Minibinder variants against the head-to-tail stopper

Target, the head-to-tail stopper: MNLMTEPIGLKTRGAPVDGEFDDYGNQVYGSDIVSVRYGWYEPRSSGEDTSAKDQQVYGYWVVLPLDAPIAGADAVVLFGTVGDDGQMVGGEHYKVVGQPGRQPAGFLVPGFIKAAVERVTG

Starting binder: SLKVLEELAVEEVRKAGREDLVEAVRKGFDRIIDYGEKENYSFFFMYEHLDKVAERVVNIARKGEPIEKVEEVQRKAYEEVEEAVEKLKSQ

The predicted pose of the binder on its target:
Amino acid sequence: MNLMTEPIGLKTRGAPVDGEFDDYGNQVYGSDIVSVRYGWYEPRSSGEDTSAKDQQVYGYWVVLPLDAPIAGADAVVLFGTVGDDGQMVGGEHYKVVGQPGRQPAGFLVPGFIKAAVERVTG
Amino acid sequence: SLKVLEELAVEEVRKAGREDLVEAVRKGFDRIIDYGEKENYSFFFMYEHLDKVAERVVNIARKGEPIEKVEEVQRKAYEEVEEAVEKLKSQ
């Protein structure tokens, strides 16, 4: 059963470039990578229960497979396009709010990661 | 979609040899799903809620209990979604 059909980007910094440092002595890293995992998301409201219909949307609840590398991600990317190389192109960037939860497997449903994300402004 | 949970529950009921329950299970799940979607209620709540309903219904099937127990479980589950929706509307 696959209820997780929405592409979600997980943005990570590229690998460090060996022996390359900027003018300030900081490690130089390769280009950001936006890997794709398939999951689901829904709008968040100001209430803790997502049942509020008239509340302003603050961000999203995002659901991902348990093996998704969200802990290392600098951003979660929504509404992008899966490119030819399998990475996400475009989309809107969201930051993870708080600690992602890990839901154990239920009766018929697999376990998953559940995270709150908010739009990165500026 | 939430309908995938319905189909999985029906499959488990059939595996338990309880074809007699299948239509009741479908009808009850459809009613709960349709209501939650009509009210645009939380997908994650509905997902977890229906997983629990599936467990109860499949256990009823496996224990050889009568169809009325399935209908009762599903009626209560529908009412729980109604109560959640009404509570939200009153805020």
């Amino acid at each position: 059963m696959n209820l997780m059909t929405e592409p979600i980007g997980l943005k990570t910094r590229g690998a460090p470039v060996d022996g390359e440092f900027d003018d300030y002595g900081n490690q130089v890293y390769g280009s950001d990578i936006v890997s794709v995992r398939y999951g689901w998301y829904e709008p968040r409201s100001s209430g803790e229960d997502t049942s509020a219909k008239d509340q302003q949307v603050y961000g999203y609840w995002v659901v991902l497979p348990l093996d998704a590398p969200i802990a290392g991600a600098d951003a979660v990317v929504l509404f992008g396009t899966v490119g030819d190389d399998g990475q996400m192109v475009g989309g809107e960037h969201y930051k993870v709010v708080g600690q992602p939860g890990r839901q154990p497997a239920g009766f018929l449903v697999p376990g998953f990661i559940k995270a709150a994300v908010e739009r990165v402004t500026g | 979609s939430l309908k995938v949970l319905e189909e999985l529950a029906v499959e488990e009921v059939r595996k338990a040899g309880r074809e007699d329950l299948v239509e009741a299970v479908r009808k009850g799940f459809d009613r709960i799903i349709d209501y939650g979607e009509k009210e645009n209620y939380s997908f994650f709540f509905m997902y977890e809620h229906l997983d629990k309903v599936a467990e109860r219904v499949v256990n009823i099937a496996r224990k050889g209990e009568p169809i009325e127990k399935v209908e009762e479980v599903q009626r209560k589950a529908y009412e729980e979604v109604e109560e959640a929706v009404e509570k939200l509307k009153s805020q």

All structures and outcomes here are computed predictions, and none was measured in an experiment.

The sequence containing E39Q was predicted to bind the target about as tightly as the starting design. Position 39 sits in the binder's second helix, where neither glutamate nor glutamine kept up any contact with the target, so the charge probably mattered little. The starting design remained the incumbent, meaning the best design so far and the parent of the next mutant.

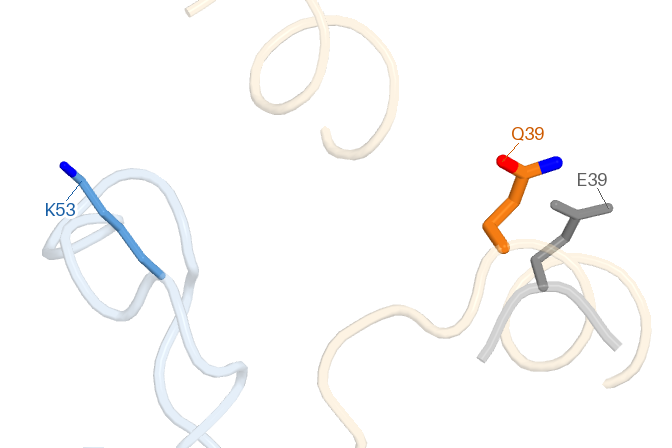
E39Q is shown with target K53, with the old side chain in gray, the new one in orange and the target residue in blue. Each close-up shows one of several predicted models, with close polar atoms joined by dashes; the text follows the consensus of the predictions, so the two can differ.

Between the incumbent and the L88Y mutant, neither was clearly the better predicted binder. This position in the binder's fourth helix made no lasting contact as leucine, and the larger tyrosine found no partner either. The edit was not kept.

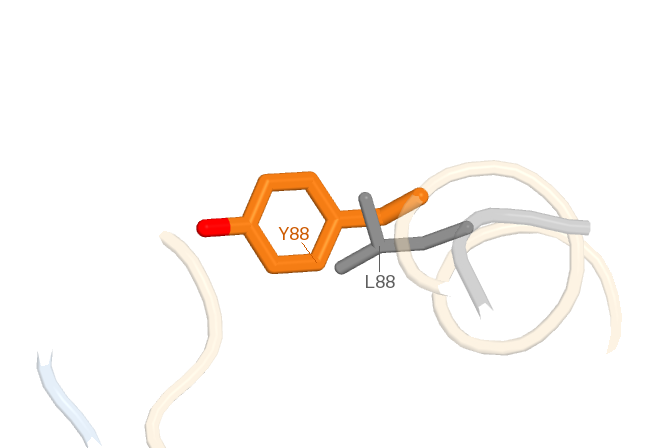
L88Y is shown with the old binder laid onto the new pose, and no target residue is near enough to draw.

Predicted binding after L5E + F43R + Y47F was weaker. In the incumbent, L5 of the first helix lay against target V109. On the binder's third helix, F43 rested on target W40 and made a backbone hydrogen bond to target E42, while Y47 covered target L3, V109 and F112. The mutant could not be placed reliably on the target, so its contacts were unknown. Two nonpolar side chains became charged and a hydroxyl disappeared in one step, and this result alone could not assign the blame. The incumbent stayed.

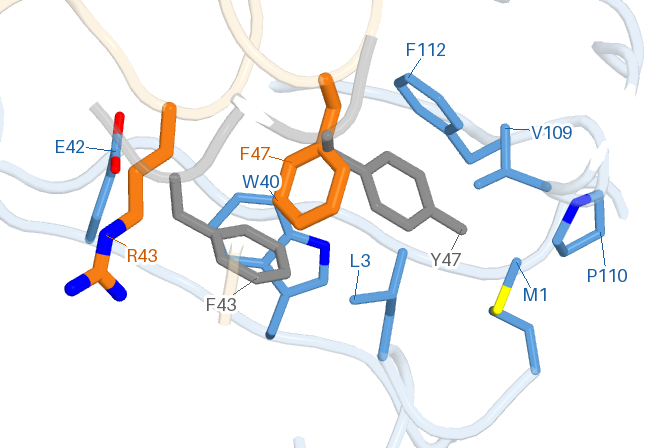
Y47F and F43R are shown among target L3, W40, E42, V109 and F112.

In this binder, L5H reduced predicted binding. The leucine had met target V109 in a simple hydrophobic contact, and with histidine there the complex had no dependable arrangement. Since this was a lone edit, the loss belonged to position 5. A reasonable inference is that a flat, polar ring suits the target's valine less well than a branched aliphatic chain does. Leucine was retained.

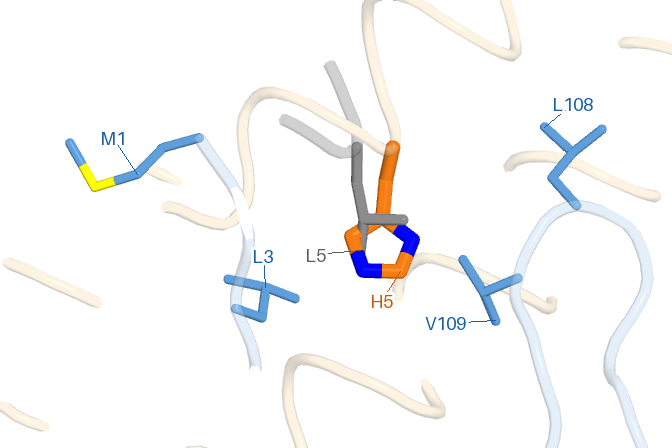
L5H is shown with target M1, L3, L108 and V109.

When it came to F44V + D51E + E55K, modelled binding got worse. All three positions lie in the binder's third helix. F44 had touched target W40, E42, W61 and V63, and E55 had leaned on target F107. Binder D51 had nestled against the target loop at G106, F107 and V109, hydrogen bonding to the backbone of F107, L108 and V109. Such bonds are sensitive to distance, so even the extra methylene of glutamate might upset them. However, the mutant's placement was uncertain, and the smaller residue at 44 or the reversed charge at 55 could also have been responsible. The edits were dropped.

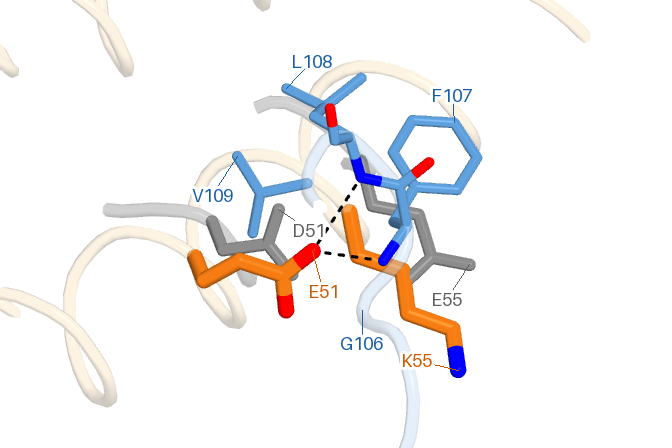
D51E and E55K are shown beside target G106, F107, L108 and V109.

The sequence containing L8R bound with essentially unchanged tightness in the prediction. Arginine at this first-helix position lay against target M1 and L108 just as leucine had, plausibly because its long aliphatic stem can stand in for a hydrophobic side chain. Elsewhere, binder L5 picked up target L108, and contact with target F112 passed from binder Y47 to binder E48. The incumbent was unchanged.

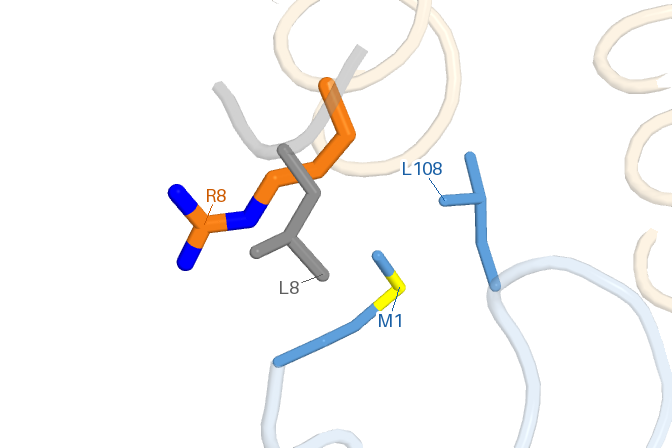
L8R is shown with target M1 and L108.

Of the incumbent and the L5E + F43Y + L88F mutant, the better predicted binder was the incumbent. No trustworthy complex emerged to show what became of the contact between binder L5 and target V109, or those of binder F43 with target W40 and E42. Binder position 88 had already tolerated an aromatic ring. After the L5H result, the charge at position 5 was the natural suspect, although the added hydroxyl at 43 could not be cleared.

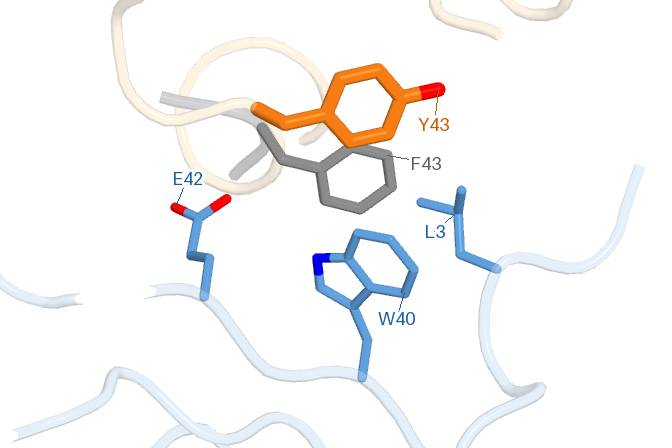
F43Y is shown with target L3, W40 and E42.

Computed binding after F43R alone was stronger. Arginine preserved both the packing against target W40 and the backbone hydrogen bond to target E42. It also formed a salt bridge with target E6 and a hydrogen bond to the backbone of target Y41. Arginine probably suited this site because it can lie along an aromatic ring while its charged tip reaches polar partners that phenylalanine cannot use.

Other contacts adjusted too. Binder L5, E7 and Y47 gained target L108, M1 and W40 respectively, while binder L8 lost target L108 and binder F44 stopped packing against target E42 and V63. F43R became the incumbent. In hindsight, the loss with L5E + F43R + Y47F likely came from one or both of the other edits, which shows how a combination can hide a useful change.

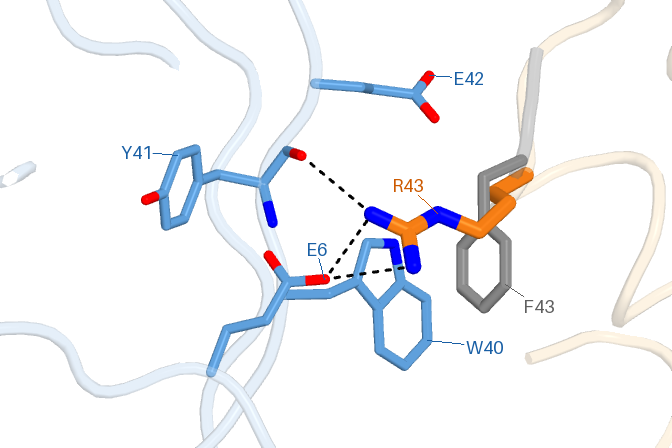
F43R is shown with target E6, W40, Y41 and E42.

In this new background, L5F + F44W + D51S sharply reduced predicted binding. Binder L5 had been touching target L108 and V109, binder F44 now lay on target F112 and K114, and binder D51 still held the backbone of the target loop. The mutant had no well-defined position on the target. The larger rings may have crowded the interface, and the short, neutral serine may have been a poor substitute for a carboxylate, but these effects could not be separated. None of the edits was kept.

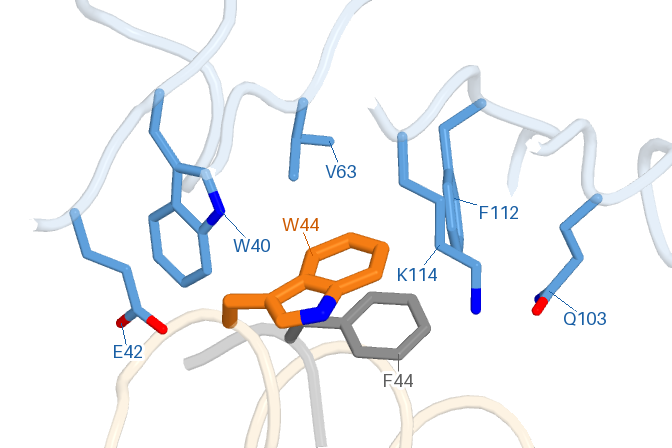
F44W is shown among target W40, E42, V63, Q103, F112 and K114.

As for D51A, modelled binding got worse. Alanine still touched target V109, but the contacts with target G106 and F107 vanished, along with all of the aspartate's hydrogen bonds to the loop. The binder also shifted on the target. Its L5 left target L108 and its E7 and L8 left target M1, while its V4 reached target N2, its E12 reached target L108 and its F44 made a backbone hydrogen bond to target E42.

A carboxylate can accept hydrogen bonds from a run of backbone NH groups, which a methyl group cannot do. The likely lesson is that binder D51 both gripped the loop and helped set the binder's position. The aspartate stayed.

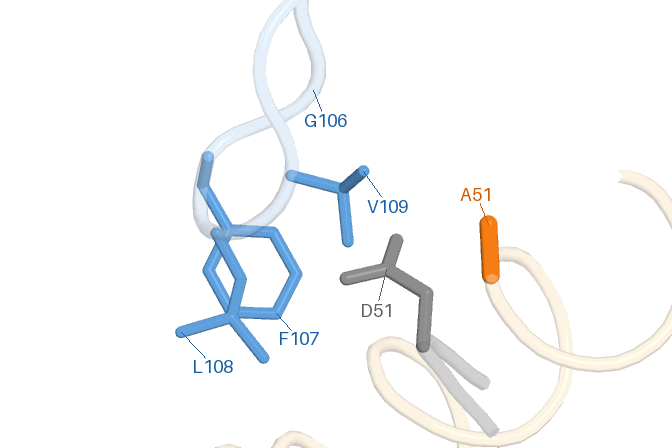
D51A is shown beside target G106, F107, L108 and V109.

The sequence containing A54V was predicted to bind far more loosely. Binder A54, about one helical turn beyond D51, had fitted against target F107 and L108. With valine, no reliable bound arrangement was found. The simplest reading is that the loop came too close to leave room for two more methyl groups, though valine's lower helix propensity might also have contributed. Alanine was retained.

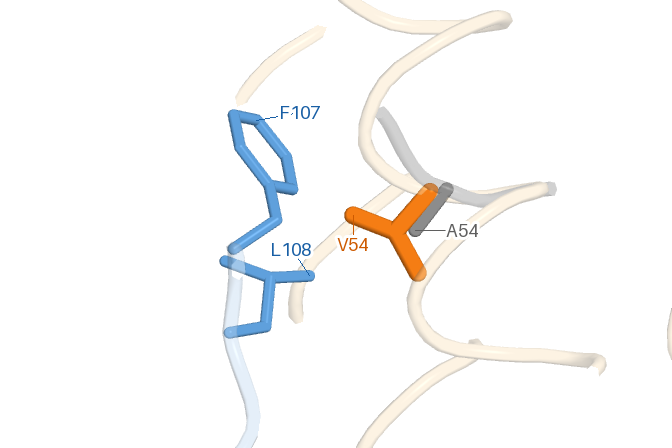
A54V is shown with target F107 and L108, with the mutant laid onto the earlier design's pose.

Set against the R43N + E48D + E55L mutant, the incumbent was the better predicted binder. Binder N43 kept the contact with target W40 and the backbone bond to target E42, but lost the salt bridge to target E6 and the bond to target Y41. Binder E48, also in the third helix, had hydrogen bonded to target Q103, which the shorter aspartate only grazed. Binder L55 lay on target F107 as glutamate had, and binder F44 regained target V63. Lost reach at 43, at 48 or at both would plausibly account for the result. The set was discarded.

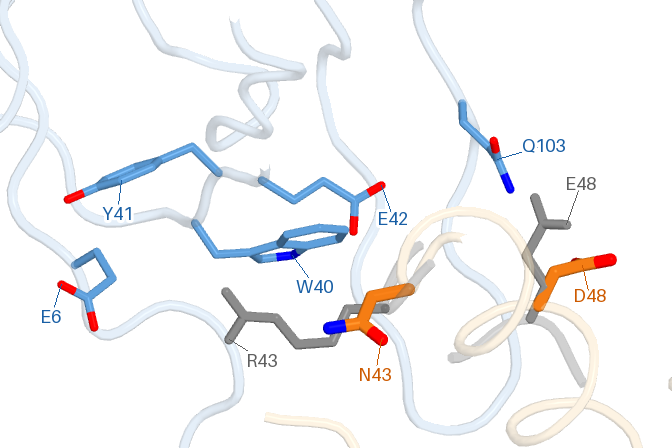
R43N and E48D are shown with target E6, W40, Y41, E42 and Q103.

Predicted binding after E48T + D51T + Q91Y was much weaker. Binder Q91, at the end of the chain, had no regular partner on the target, whereas binder E48 had bonded to target Q103 and binder D51 to the target loop. The mutant's docking was too uncertain to read contacts from. Threonine is short, branched and uncharged, so it may have served poorly at either site. The result agreed with D51A without isolating position 51, and the incumbent stood.

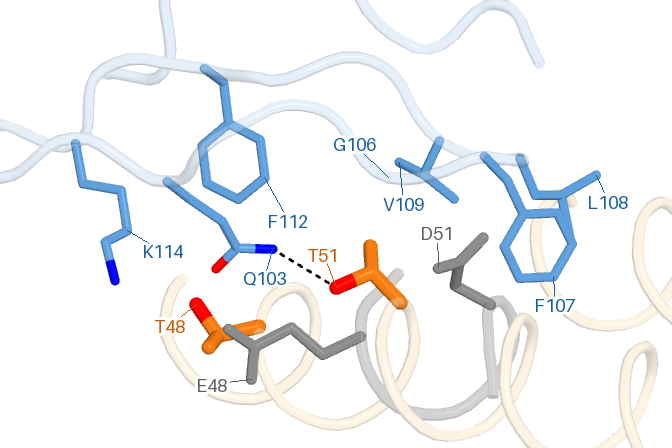
D51T and E48T are shown with target Q103, G106 through V109, F112 and K114.

In this binder, Y47V boosted predicted binding. Despite being much smaller, valine touched the same target residues as tyrosine, namely L3, W40 and V109. Around it, binder L5 traded target L108 for target L3, binder L8 recovered target L108, and binder V4 let go of target L3. Binder R43 moved its hydrogen bond from the backbone of target Y41 to that of target L3. A compact side chain may have let the neighbouring residues settle more comfortably on this hydrophobic patch, although the contacts alone do not establish that. The incumbent now carried F43R + Y47V.

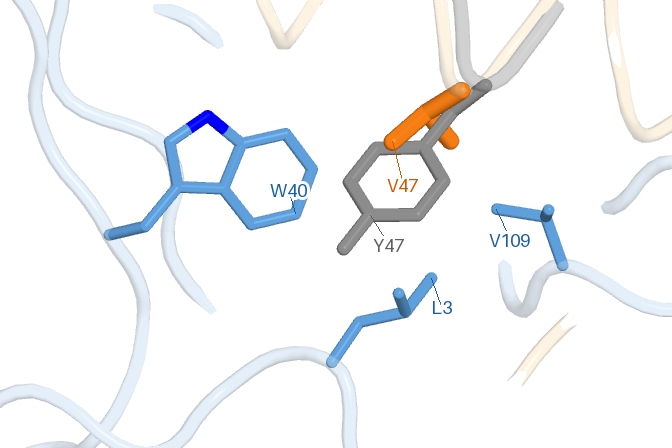
Y47V is shown with target L3, W40 and V109.

When it came to L8A + F44D + V47L, computed binding got far worse. Binder A8 still touched target M1 but no longer reached target L108. Binder D44 formed a salt bridge with target K114, yet lost the phenylalanine's contact with target F112 and its backbone bond to target E42. Binder L47 kept target L3 and W40 but lost V109. Binder L5 swung from target L3 back to L108, and binder R43 lost its bond to target L3.

No single edit could be blamed, but each gave up a hydrophobic contact, and the new salt bridge evidently did not make up for the combined changes. The edits were not carried forward.

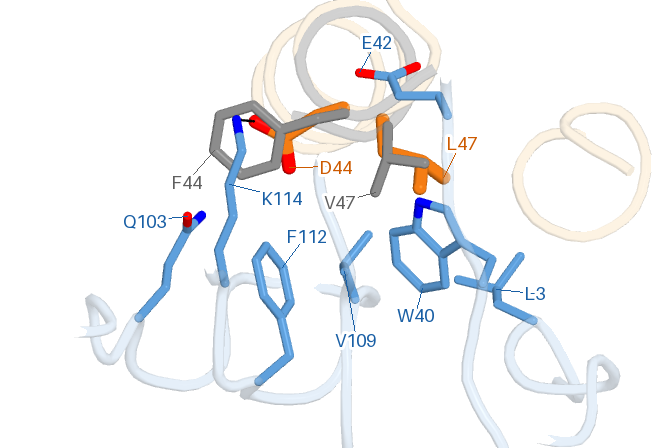
F44D and V47L are shown among target L3, W40, E42, V109, F112 and K114.

The sequence containing E11K + F44L + E48N was predicted to bind more tightly. Position 11 in the binder's first helix had no persistent target contact before or after. Binder L44 did what phenylalanine had done, lying against target F112 and K114 with a backbone hydrogen bond to target E42, and binder N48 preserved the hydrogen bond to target Q103.

The contacts therefore did not explain the gain. Leucine may have fitted better, or the binder's less negative overall charge may have helped, but none of these edits was tested alone. All three joined F43R + Y47V in the incumbent.

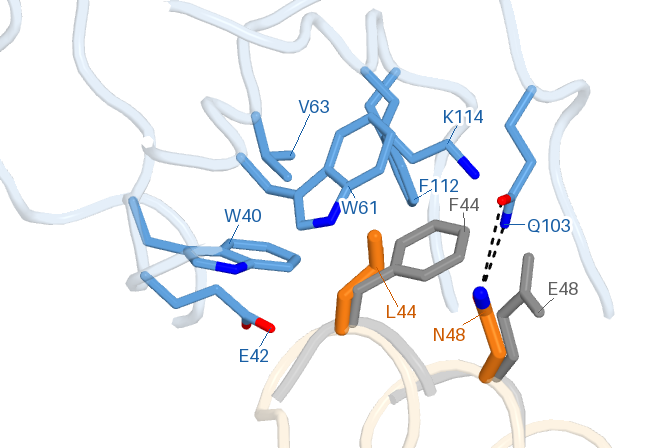
F44L and E48N are shown among target W40, E42, Q103, F112 and K114.

Of the incumbent and the V58E mutant, neither stood out as the better predicted binder. Glutamate at this position, further along the third helix, rested against target F107 as valine had. Binder E12 also gained a contact with target F107, while binder L5 lost target V109. Presumably the glutamate's methylenes could meet the ring while its charge stayed in water. The incumbent kept its valine.

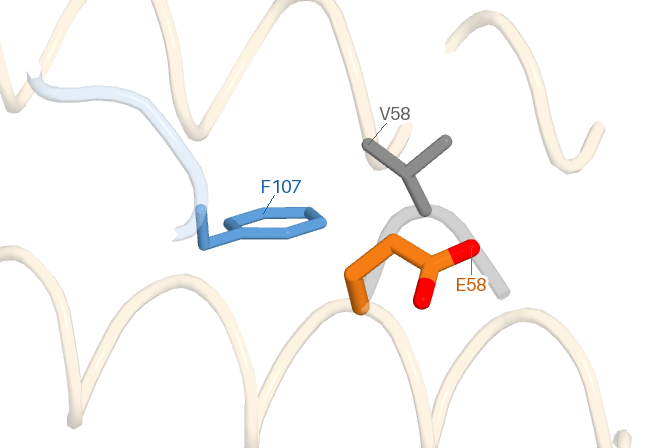
V58E is shown with target F107.

Modelled binding after L8E was about the same. Binder L8 had touched target L108, and glutamate touched both that residue and target M1. Together with the earlier L8R result, this suggested a partly exposed position where a reasonably long side chain can carry either charge. The edit was not adopted.

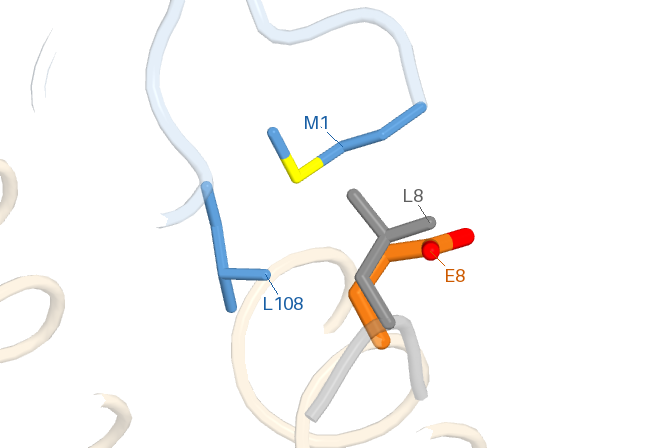
L8E is shown with target M1 and L108.

The best design overall carried E11K + F43R + F44L + Y47V + E48N. It was predicted to bind far better than the starting design, and its interface was modelled with confidence.

Final binder: SLKVLEELAVKEVRKAGREDLVEAVRKGFDRIIDYGEKENYSRLFMVNHLDKVAERVVNIARKGEPIEKVEEVQRKAYEEVEEAVEKLKSQ

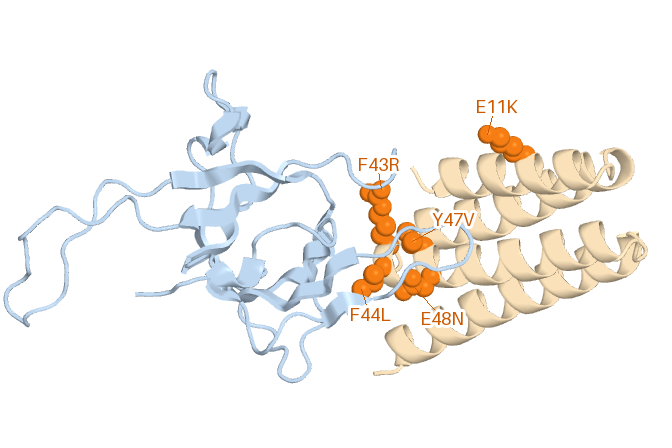
The whole final complex is shown with the target in pale blue, the binder in pale orange and the side chains that differ from the start as orange spheres.

For this target, the predictions favor a binder whose third helix carries most of the interface, with support from the first. Against the target loop from G106 to V109, they favor aspartate at binder position 51 to hydrogen bond with the backbone, and a small alanine at 54 to fit against target F107 and L108. At binder position 43 they favor arginine, which can lie on target W40 and pair with target E6, next to binder S42 and its hydrogen bond to target E42. The hydrophobic patch of target L3, W40 and V109 was best served by a compact valine at binder position 47, with leucine at 5 alongside. The best design also placed L44 against target F112 and K114 and used N48 to bond with target Q103, though those two choices were supported only as a set with E11K.

The predictions argue against enlarging binder A54 or replacing binder D51 or L5, since every mutant that did so fared worse. More tentatively, they argue against giving up hydrophobic packing at binder position 44 for a salt bridge. Binder positions 8 and 58 accepted long charged side chains, and 39 and 88 made no lasting target contact, so these look like the places with the most freedom, although no single edit at any of them improved predicted binding.